# Design review: a minibinder against a Nocardioides flavodoxin-like protein

The starting design was a helical minibinder of 64 residues, modelled against a flavodoxin-like domain-containing protein from Nocardioides.

Target sequence: MSRAAPSALVVYESLFDNTAQVARAIVRGLHRAGFEAHSVPVTSIASTGPVDVDLLLLGAPTHAFSLSRPSSRADAVRHGAAPERAGTGAREWIRTIGPERFGTSRVAVFDTRAARVHRLPIAAGVTAARLLRRRGFHLLRNPVAFLVEGTRGPLVEGEEDRAERWGRMIGAACLDELDHAA

Starting design: MITLSEFLDELAAYADDPNADPNVRRNARILRRFVRAEYAGYGDADLDRIDVDEDEIEAALMAT

Predicted complex (target, then binder):
């Protein structure tokens, strides 16, 4: 009975704008997959009430090997991040969500990380996926990583295009699951 | 919780342990290199201000 366009919300944490850039590119990919989609930072999203979207995406920068904590966000502020972006993060936001808020939404996760190491065995996206699974969410795919030059950016050449392509792919994966559930 | 300074010490110990699982040794070397690059130029006092979660460390060392 759903004739309306599928909907998506991209929630992100971003201290140096890199994860926000990725989120915007993912939204463009979701639009190409036919979604009504927008992005919102964790610092601006309401903490209560149900949210009715088909697809929830969560993005966060990697601090050391995981999601940020207050001490690592305070460090980012000491190194130029805006204080208003550091008051909360994805880890804290995940604690506020569950079936009462996001119902049957499918979820997927992405992170940003520095490109200097050949392979990072775990990062913010893996931690976020673990926390979301413990709260009962179904993840459509394994987390995806997007690379940042140095510690503060910019994004590595080509990552914005890759994020747009991933947005289109993850949207298509969501639609496939919705069709099978219908 | 441990500090980032303590975490770096643990990573060095795992990387240098000839009896540790080869995957753990490899992950410790990669993590140490990444963290040192991320926080290049920090002294011990700065590293002591940043916390990491011990159970997340275990997950990172055991990752495949």
């Amino acid at each position: 009975m759903s004739r309306a366009a599928p909907s998506a919300l991209v929630v992100y944490e971003s201290l140096f704008d890199n994860t926000a850039q990725v989120a915007r590119a993912i939204v463009r990919g979701l639009h190409r997959a036919g979604f009504e989609a927008h992005s919102v930072p964790v610092t601006s999203i309401a903490s209560t009430g149900p949210v009715d979207v088909d697809l929830l995406l969560l993005g966060a920068p990697t601090h050391a090997f995981s999601l940020s904590r207050p001490s690592s966000r305070a460090d980012a502020v000491r190194h130029g991040a805006a204080p208003e972006r550091a008051g909360t993060g994805a880890r804290e936001w995940i604690r506020t969500i569950g079936p009462e808020r996001f119902g049957t939404s499918r979820v997927a996760v992405f992170d940003t990380r520095a490109a200097r190491v050949h392979r990072l065995p775990i990062a913010a996206g893996v931690t976020a996926a673990r926390l979301l699974r413990r709260r009962g969410f179904h993840l459509l795919r394994n987390p995806v990583a997007f690379l940042v030059e140095g510690t503060r950016g910019p994004l590595v050449e080509g990552e914005e295009d890759r994020a747009e392509r991933w947005g289109r792919m993850i949207g298509a994966a969501c639609l496939d699951e919705l069709d099978h559930a219908a | 919780m441990i500090t980032l300074s303590e975490f770096l010490d643990e990573l060095a110990a795992y990387a240098d342990d000839p009896n540790a699982d080869p995957n753990v040794r490899r992950n410790a070397r990669i993590l140490r290199r990444f963290v040192r690059a991320e926080y290049a130029g920090y002294g011990d006092a700065d590293l002591d201000r940043i916390d990491v979660d011990e159970d997340e460390i275990e997950a990172a060392l055991m990752a495949t």

The binder's first, second and fourth helices gathered around the target's Phe65, and the second also lay along the target's largely hydrophobic loop from Arg116 to Ile122. Binder residues farther along the chain met a polar stretch of the target, including Arg69, Ser71, Asp75 and His79. All structures and binding effects here are model predictions, and experiments might show otherwise.

## Phe34→Val + Glu56→Gln

Binder Phe34 packed against the target's Thr62, Ala64, Ala114, Val117 and Leu120, while Glu56 touched target Phe65, hydrogen-bonded to Ser66 and formed a salt bridge with Arg91. Replacing both was expected to reduce affinity sharply, and no reliable pose emerged. Lost hydrophobic bulk, lost charge or both could have been responsible.

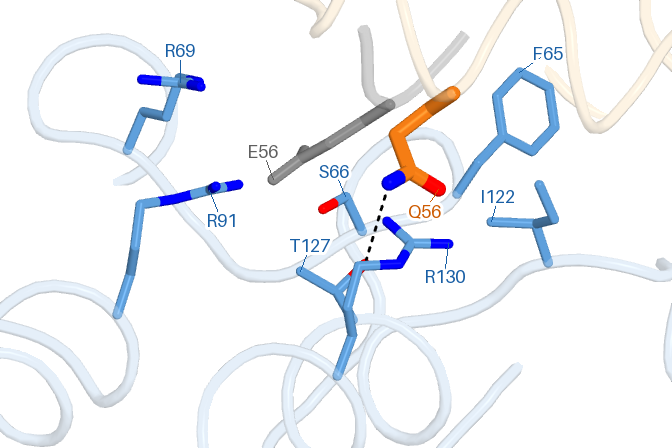
Glu56→Gln near target Phe65, Ser66 and Arg91, with the old side chain gray, the new one orange and target residues blue. Dashes in these pictures mark polar contacts in a single prediction; the text counts only contacts that most of the models share.

## Tyr42→Arg + Glu56→Asp

Tyr42 packed against and hydrogen-bonded to the target's Asp75 and His79; Glu56 paired with target Arg91. This design was expected to enhance affinity and became the running best. Arg42 formed a salt bridge with target Asp75, and the shorter Asp56 kept the Ser66 hydrogen bond while bridging both Arg91 and Arg130. Better charge pairing probably helped, though neither replacement was tested alone.

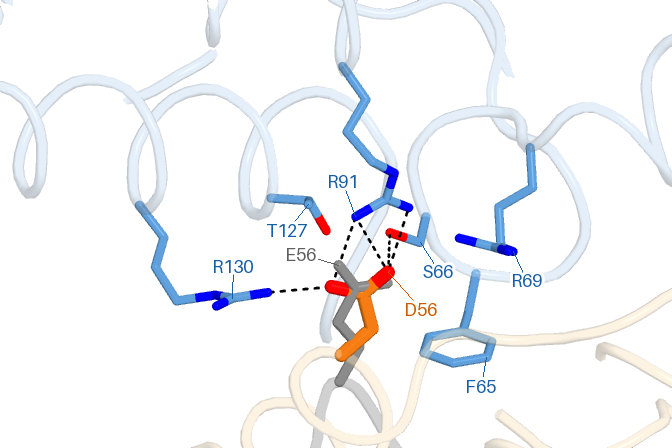
Glu56→Asp among target Phe65, Ser66, Arg91 and Arg130.

## Ile30→Arg + Phe34→Ala + Ala59→Tyr + Ala60→Gly

Ile30 and Phe34 rested on the target loop around Pro121, Ala59 on target Arg130, and Ala60 on target Phe65 and Ile122. A large reduction in affinity was expected. Arg30 hydrogen-bonded to the backbone of target Arg119 and Tyr59 reached target Val126, but Ala34 covered less of the loop and Gly60 left Phe65. The new contacts apparently could not offset thinner hydrophobic packing.

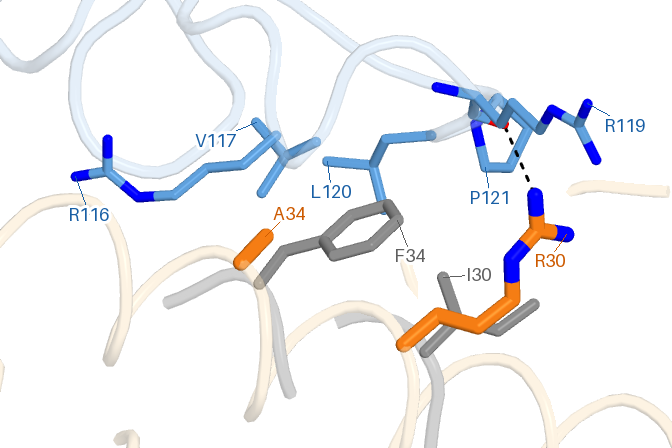
Phe34→Ala and Ile30→Arg beside target Val117, Arg119, Leu120 and Pro121.

## Phe34→Gln + Arg42→Asn + Ile50→Met + Asp55→Lys

Phe34 covered the target's hydrophobic loop, Arg42 paired with target Asp75, Ile50 lay on Ser72 and Asp75, and Asp55 grazed Arg130 and Arg134. Together the replacements were expected to reduce affinity greatly. The binder could not be placed with confidence; removing a salt bridge and bringing lysine near target arginines were among the plausible causes.

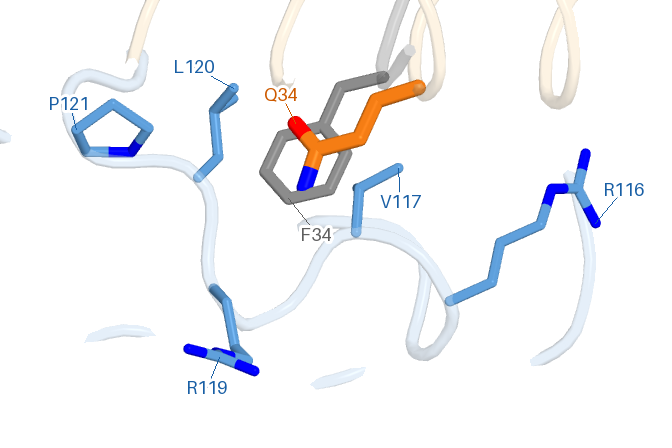
Phe34→Gln, overlaid on the earlier pose, by target Val117, Leu120 and Pro121.

## Asp21→Pro

Asp21 sat in the loop before the binder's second helix, without lasting target contact. Proline there was expected to enhance affinity, and this design became the running best. Pro21 also stayed clear of the target, although binder Asp53 now touched target Arg91. Contacts explained little; proline may have stiffened the loop in a useful shape.

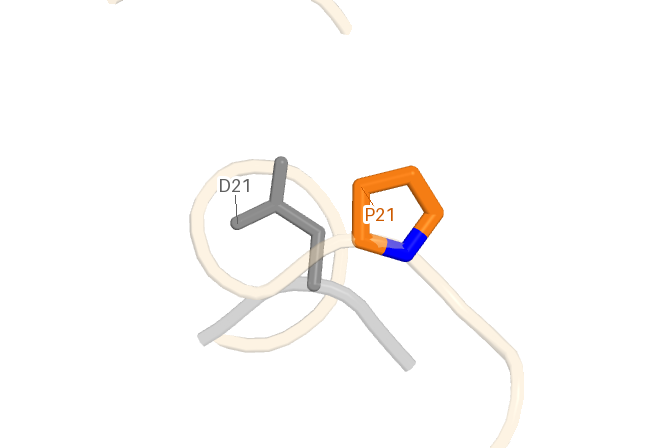
Asp21→Pro, with no target residue near enough to draw.

## Val52→Leu + Asp55→Trp + Asp56→Gln + Ile57→Phe

Val52 and Ile57 lay against target Phe65, Asp55 skimmed target Arg130 and Arg134, and Asp56 bridged Arg91 and Arg130. The expected result was a steep reduction in affinity, with no dependable pose. Larger side chains may have crowded Phe65, and glutamine at 56 again removed an acid facing target arginines.

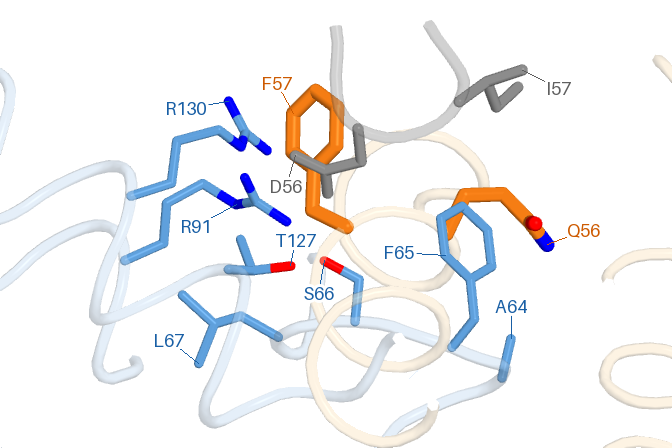
Asp56→Gln and Ile57→Phe, overlaid on the earlier pose, near target Phe65, Arg91 and Arg130.

## Ala60→Gly

The methyl group of Ala60, in the fourth helix, fitted against the target's Phe65 and Ile122. Removing it was expected to reduce affinity severely. Gly60 only brushed Ile122, and binder Phe34 lost its contact with target Pro121. The methyl probably filled a small hydrophobic gap, and glycine may also have loosened the helix.

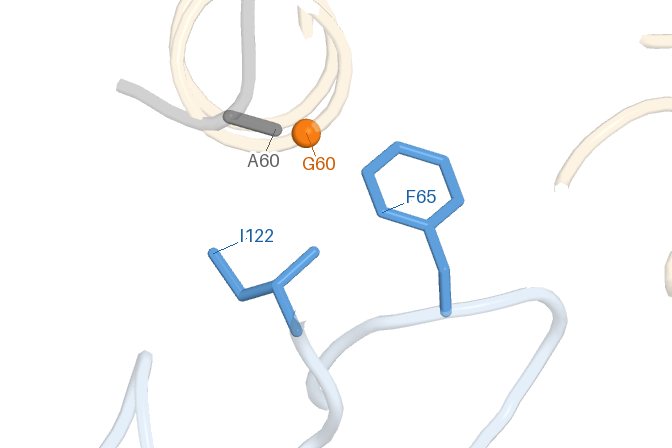
Ala60→Gly next to target Phe65 and Ile122.

## Arg42→Tyr + Ala59→Gly

Arg42 held the salt bridge to target Asp75, and Ala59 leaned on target Arg130. This pair was expected to reduce affinity. Tyr42 hydrogen-bonded to target Asp75 and packed on His79, while Gly59 made no lasting contact. The result fitted a preference for positive charge at 42, but a helical glycine could equally have caused it.

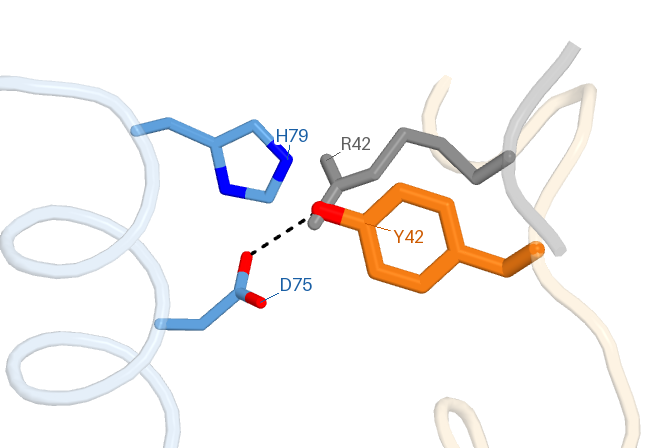
Arg42→Tyr facing target Asp75 and His79.

## Phe7→Gln + Phe34→Val

Phe7 packed against target Phe65, and Phe34 spanned target Val117, Arg119, Leu120 and Pro121. Affinity was expected to be much reduced. Gln7 still reached Phe65, but Val34 kept only Val117 and Leu120, and the binder's backbone hydrogen bonds to target Arg116 disappeared. Losing two aromatic rings may have weakened both the interface and the binder's core.

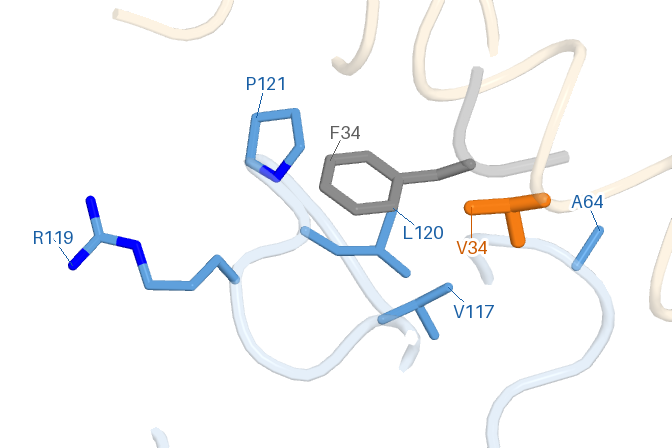
Phe34→Val against target Val117, Leu120 and Pro121.

## Ala37→Ser + Arg42→Gln + Asp51→Pro + Val52→Ser

Ala37's backbone hydrogen-bonded to target Arg116, Arg42 paired with Asp75, Asp51 engaged Arg69 and Ser71, and Val52 touched Phe65. These replacements were expected to reduce affinity heavily and yielded no credible pose. They removed two charged partners and a hydrophobic contact at once, so the cause could not be narrowed.

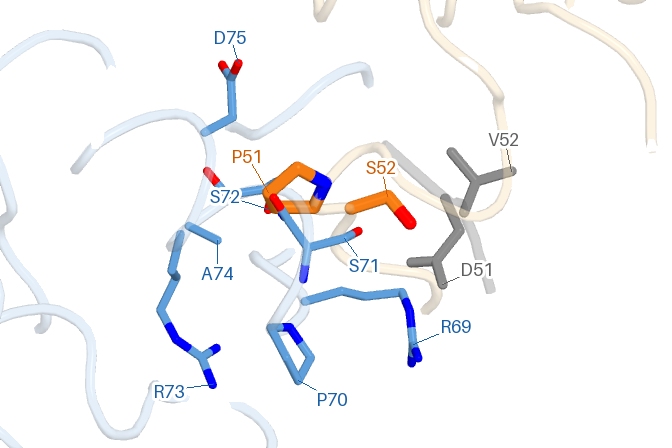
Asp51→Pro and Val52→Ser, overlaid on the earlier pose, beside target Arg69, Ser71 and Ser72.

## Phe34→Glu + Glu38→Ile + Asp51→Ser + Val52→Ile

Phe34 lay on the target's hydrophobic loop, Glu38 made a backbone hydrogen bond to target Arg116, Asp51 bound Arg69 and Ser71, and Val52 met Phe65. Here a major reduction in affinity was expected. Ile38 packed on target Ala64 and Val117, and Ile52 kept Phe65. However, Ser51 gave up the Arg69 salt bridge and Glu34 put a charge against Val117 and Leu120, both likely costs.

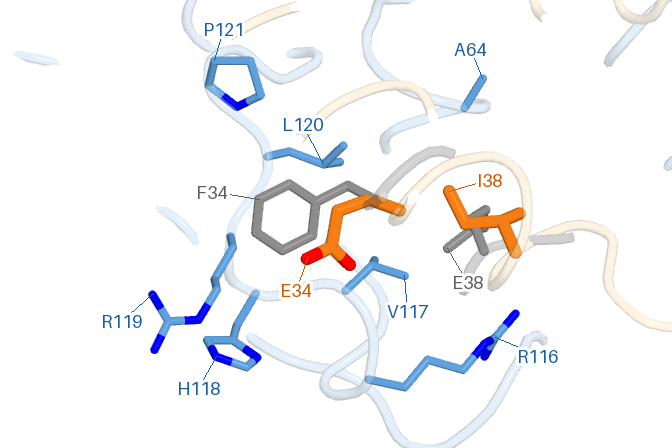
Phe34→Glu and Glu38→Ile near target Ala64, Arg116, Val117 and Leu120.

## Arg33→Glu + Phe34→Ala + Ala37→Val + Ala40→Pro

Arg33 and Ala40 had no steady partners, Phe34 covered the target loop from Val117 to Pro121, and Ala37 hydrogen-bonded to target Arg116 through its backbone. The combination was expected to enhance affinity and was carried forward as the running best.

Ala34 touched only target Val117, Val37 packed on Arg116 and Val117, Glu33 grazed Val117, and Pro40 made no steady contact. Binder Asn27 and Leu31 gained contact with target Pro121, and Ile30 with Leu120. The second helix seemed to have resettled, spreading the packing over several residues. No single replacement could be credited, but Phe34 was evidently dispensable in this setting.

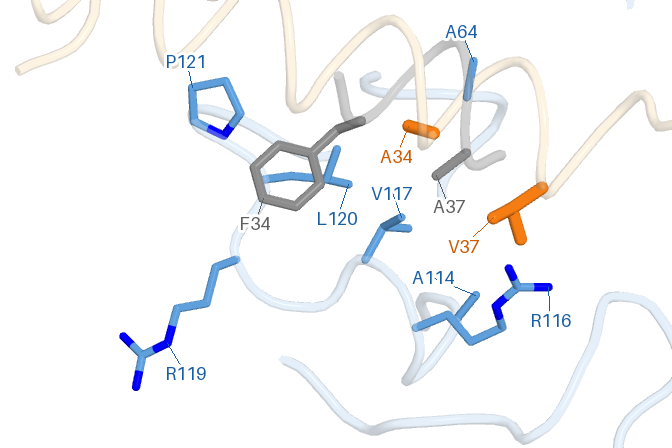
Phe34→Ala and Ala37→Val along target Arg116, Val117, Leu120 and Pro121.

## Asp55→Glu

Asp55 made only glancing contact with target Arg130. Lengthening it was expected to leave affinity essentially unchanged, so the running best stood. Glu55 did form a salt bridge with target Arg134, but a pair at the interface's edge may gain little over contact with water.

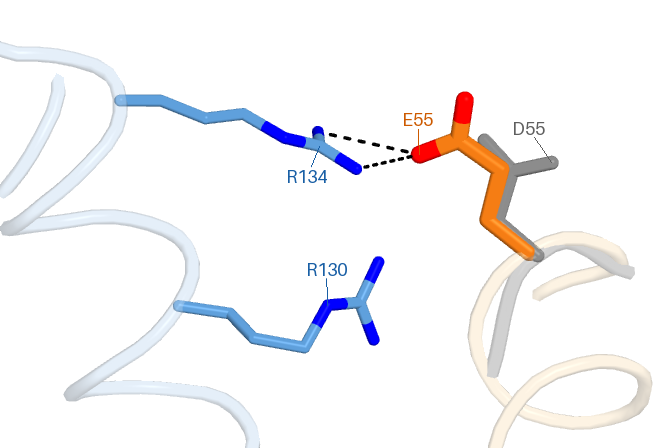
Asp55→Glu near target Arg130 and Arg134.

## Ser5→Gly + Ala59→Arg

Ser5, in the first helix, had no stable target contact, and Ala59 lightly touched target Ile122 and Arg130. The two replacements were expected to reduce affinity substantially. Arg59 pressed against target Arg130, suggesting repulsion, while Gly5 remained out of contact and may have destabilized its helix.

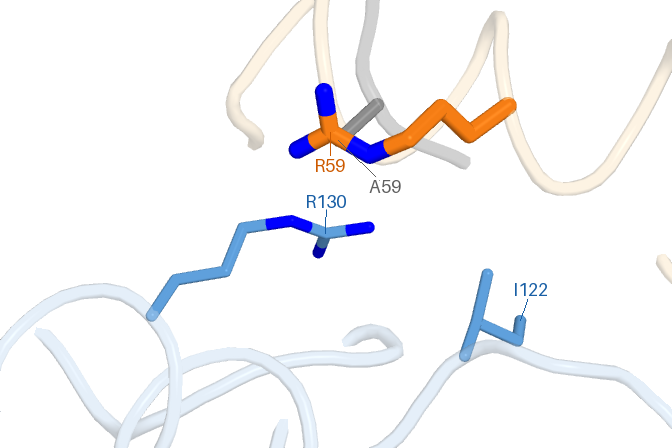
Ala59→Arg beside target Ile122 and Arg130.

## Ala59→Arg

Ala59, at the margin of target Ile122 and Arg130, was next replaced alone. This was expected to reduce affinity, though less than with Gly5 included. Arg59 again lay against target Arg130, which lost its salt bridge to binder Asp56. Like charges probably disturbed that pairing, and the comparison suggested that Gly5 had carried its own cost.

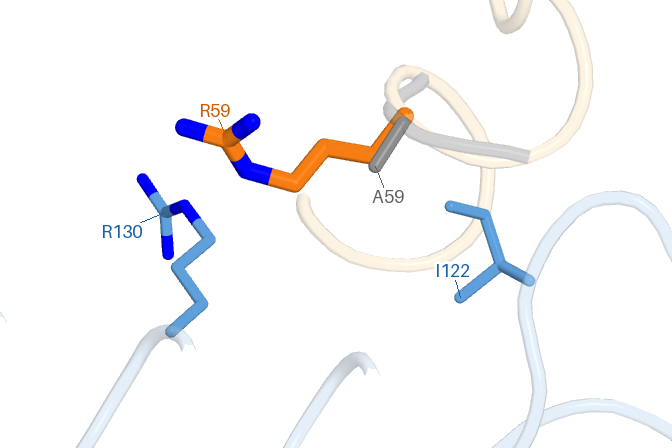
Ala59→Arg with target Ile122 and Arg130.

## Ile30→Arg

Ile30 packed on the target's Leu120 and Pro121. Arginine in its place was expected to reduce affinity drastically, and no trustworthy pose was found. A long, charged side chain probably suited this nonpolar patch poorly. Together with Ala60→Gly, this offered an explanation for the earlier design containing both, without blaming Ala34.

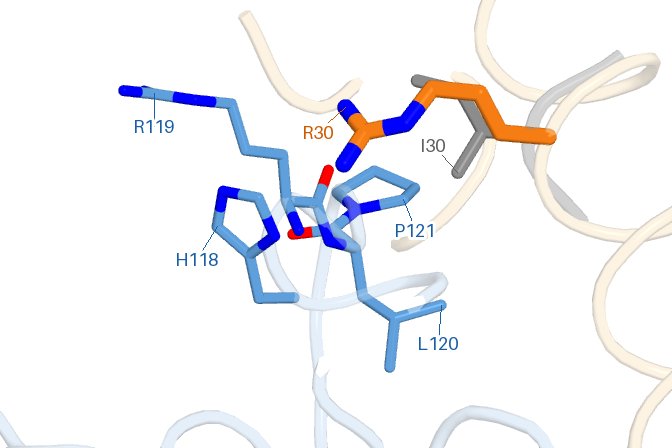
Ile30→Arg, overlaid on the earlier pose, at target Arg119, Leu120 and Pro121.

## Val35→Pro

Val35, in the second helix, scarcely reached target Ala64. With proline, a large reduction in affinity was expected. Pro35 made no steady contact, binder Ile30 lost target Leu120, and binder Glu38 lost target His63. Lacking a backbone amide hydrogen, proline probably distorted the helix that carried these contacts.

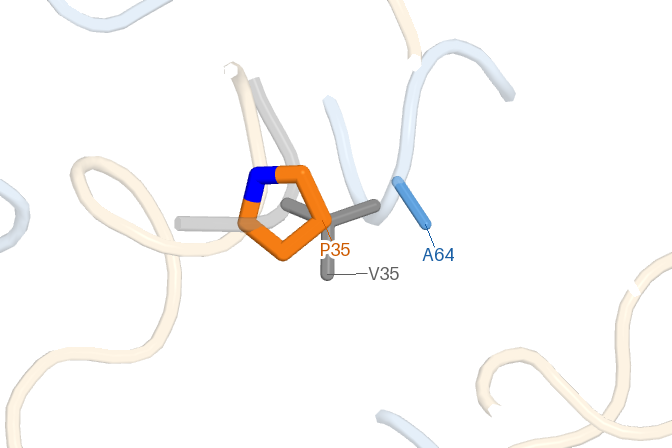
Val35→Pro near target Ala64.

## Arg49→Ala

Arg49, in the third helix, sat close to the like-charged target Arg78. Trimming it to alanine was expected to reduce affinity greatly, leaving no convincing pose. The contacts did not explain this; Arg49 may have supported the binder's own structure among its many acidic residues.

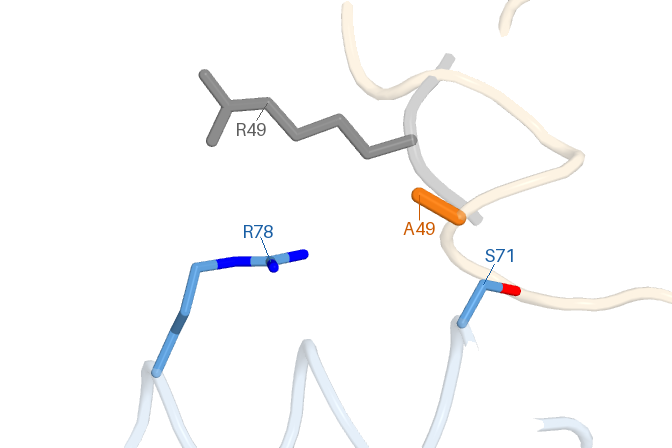
Arg49→Ala, overlaid on the earlier pose, near target Ser71 and Arg78.

## The final design and what the target wants

The best design overall carried Asp21→Pro + Arg33→Glu + Phe34→Ala + Ala37→Val + Ala40→Pro + Tyr42→Arg + Glu56→Asp. It was expected to enhance affinity greatly over the start, and its interface was modelled with confidence.

Final design: MITLSEFLDELAAYADDPNAPPNVRRNARILREAVRVEYPGRGDADLDRIDVDEDDIEAALMAT

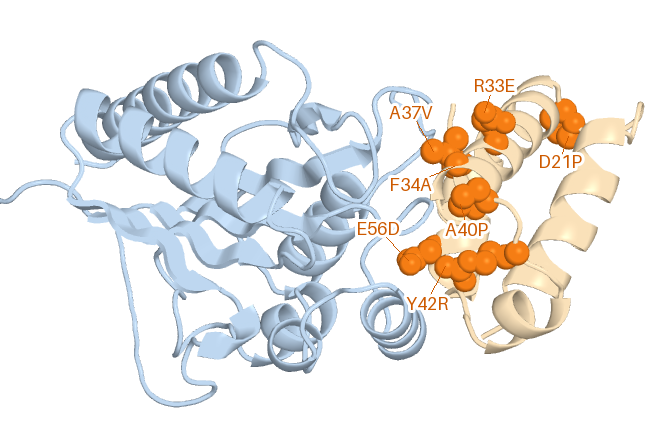
The final complex, with the target pale blue, the binder pale orange and side chains differing from the start as orange spheres.

The predictions favored a hydrophobic center. Binder Phe7, Leu31, Val52 and Ala60 surrounded target Phe65, while Ile30 covered Leu120 and Pro121. Single replacements supported keeping the methyl at 60 and a nonpolar side chain at 30. Alanine at 34 served in a set that included Val37, both against target Val117.

Around that center, the favored designs matched the target's charges: binder Asp56 with Arg91 and Arg130, Asp51 with Arg69, and Arg42 with Asp75, although this evidence came from combined replacements. Proline at loop position 21 and the original Arg49 were also favored, for reasons their contacts did not reveal. The predictions argued against arginine at binder positions 30 and 59, glycine in the first and fourth helices, and proline at 35 within the second.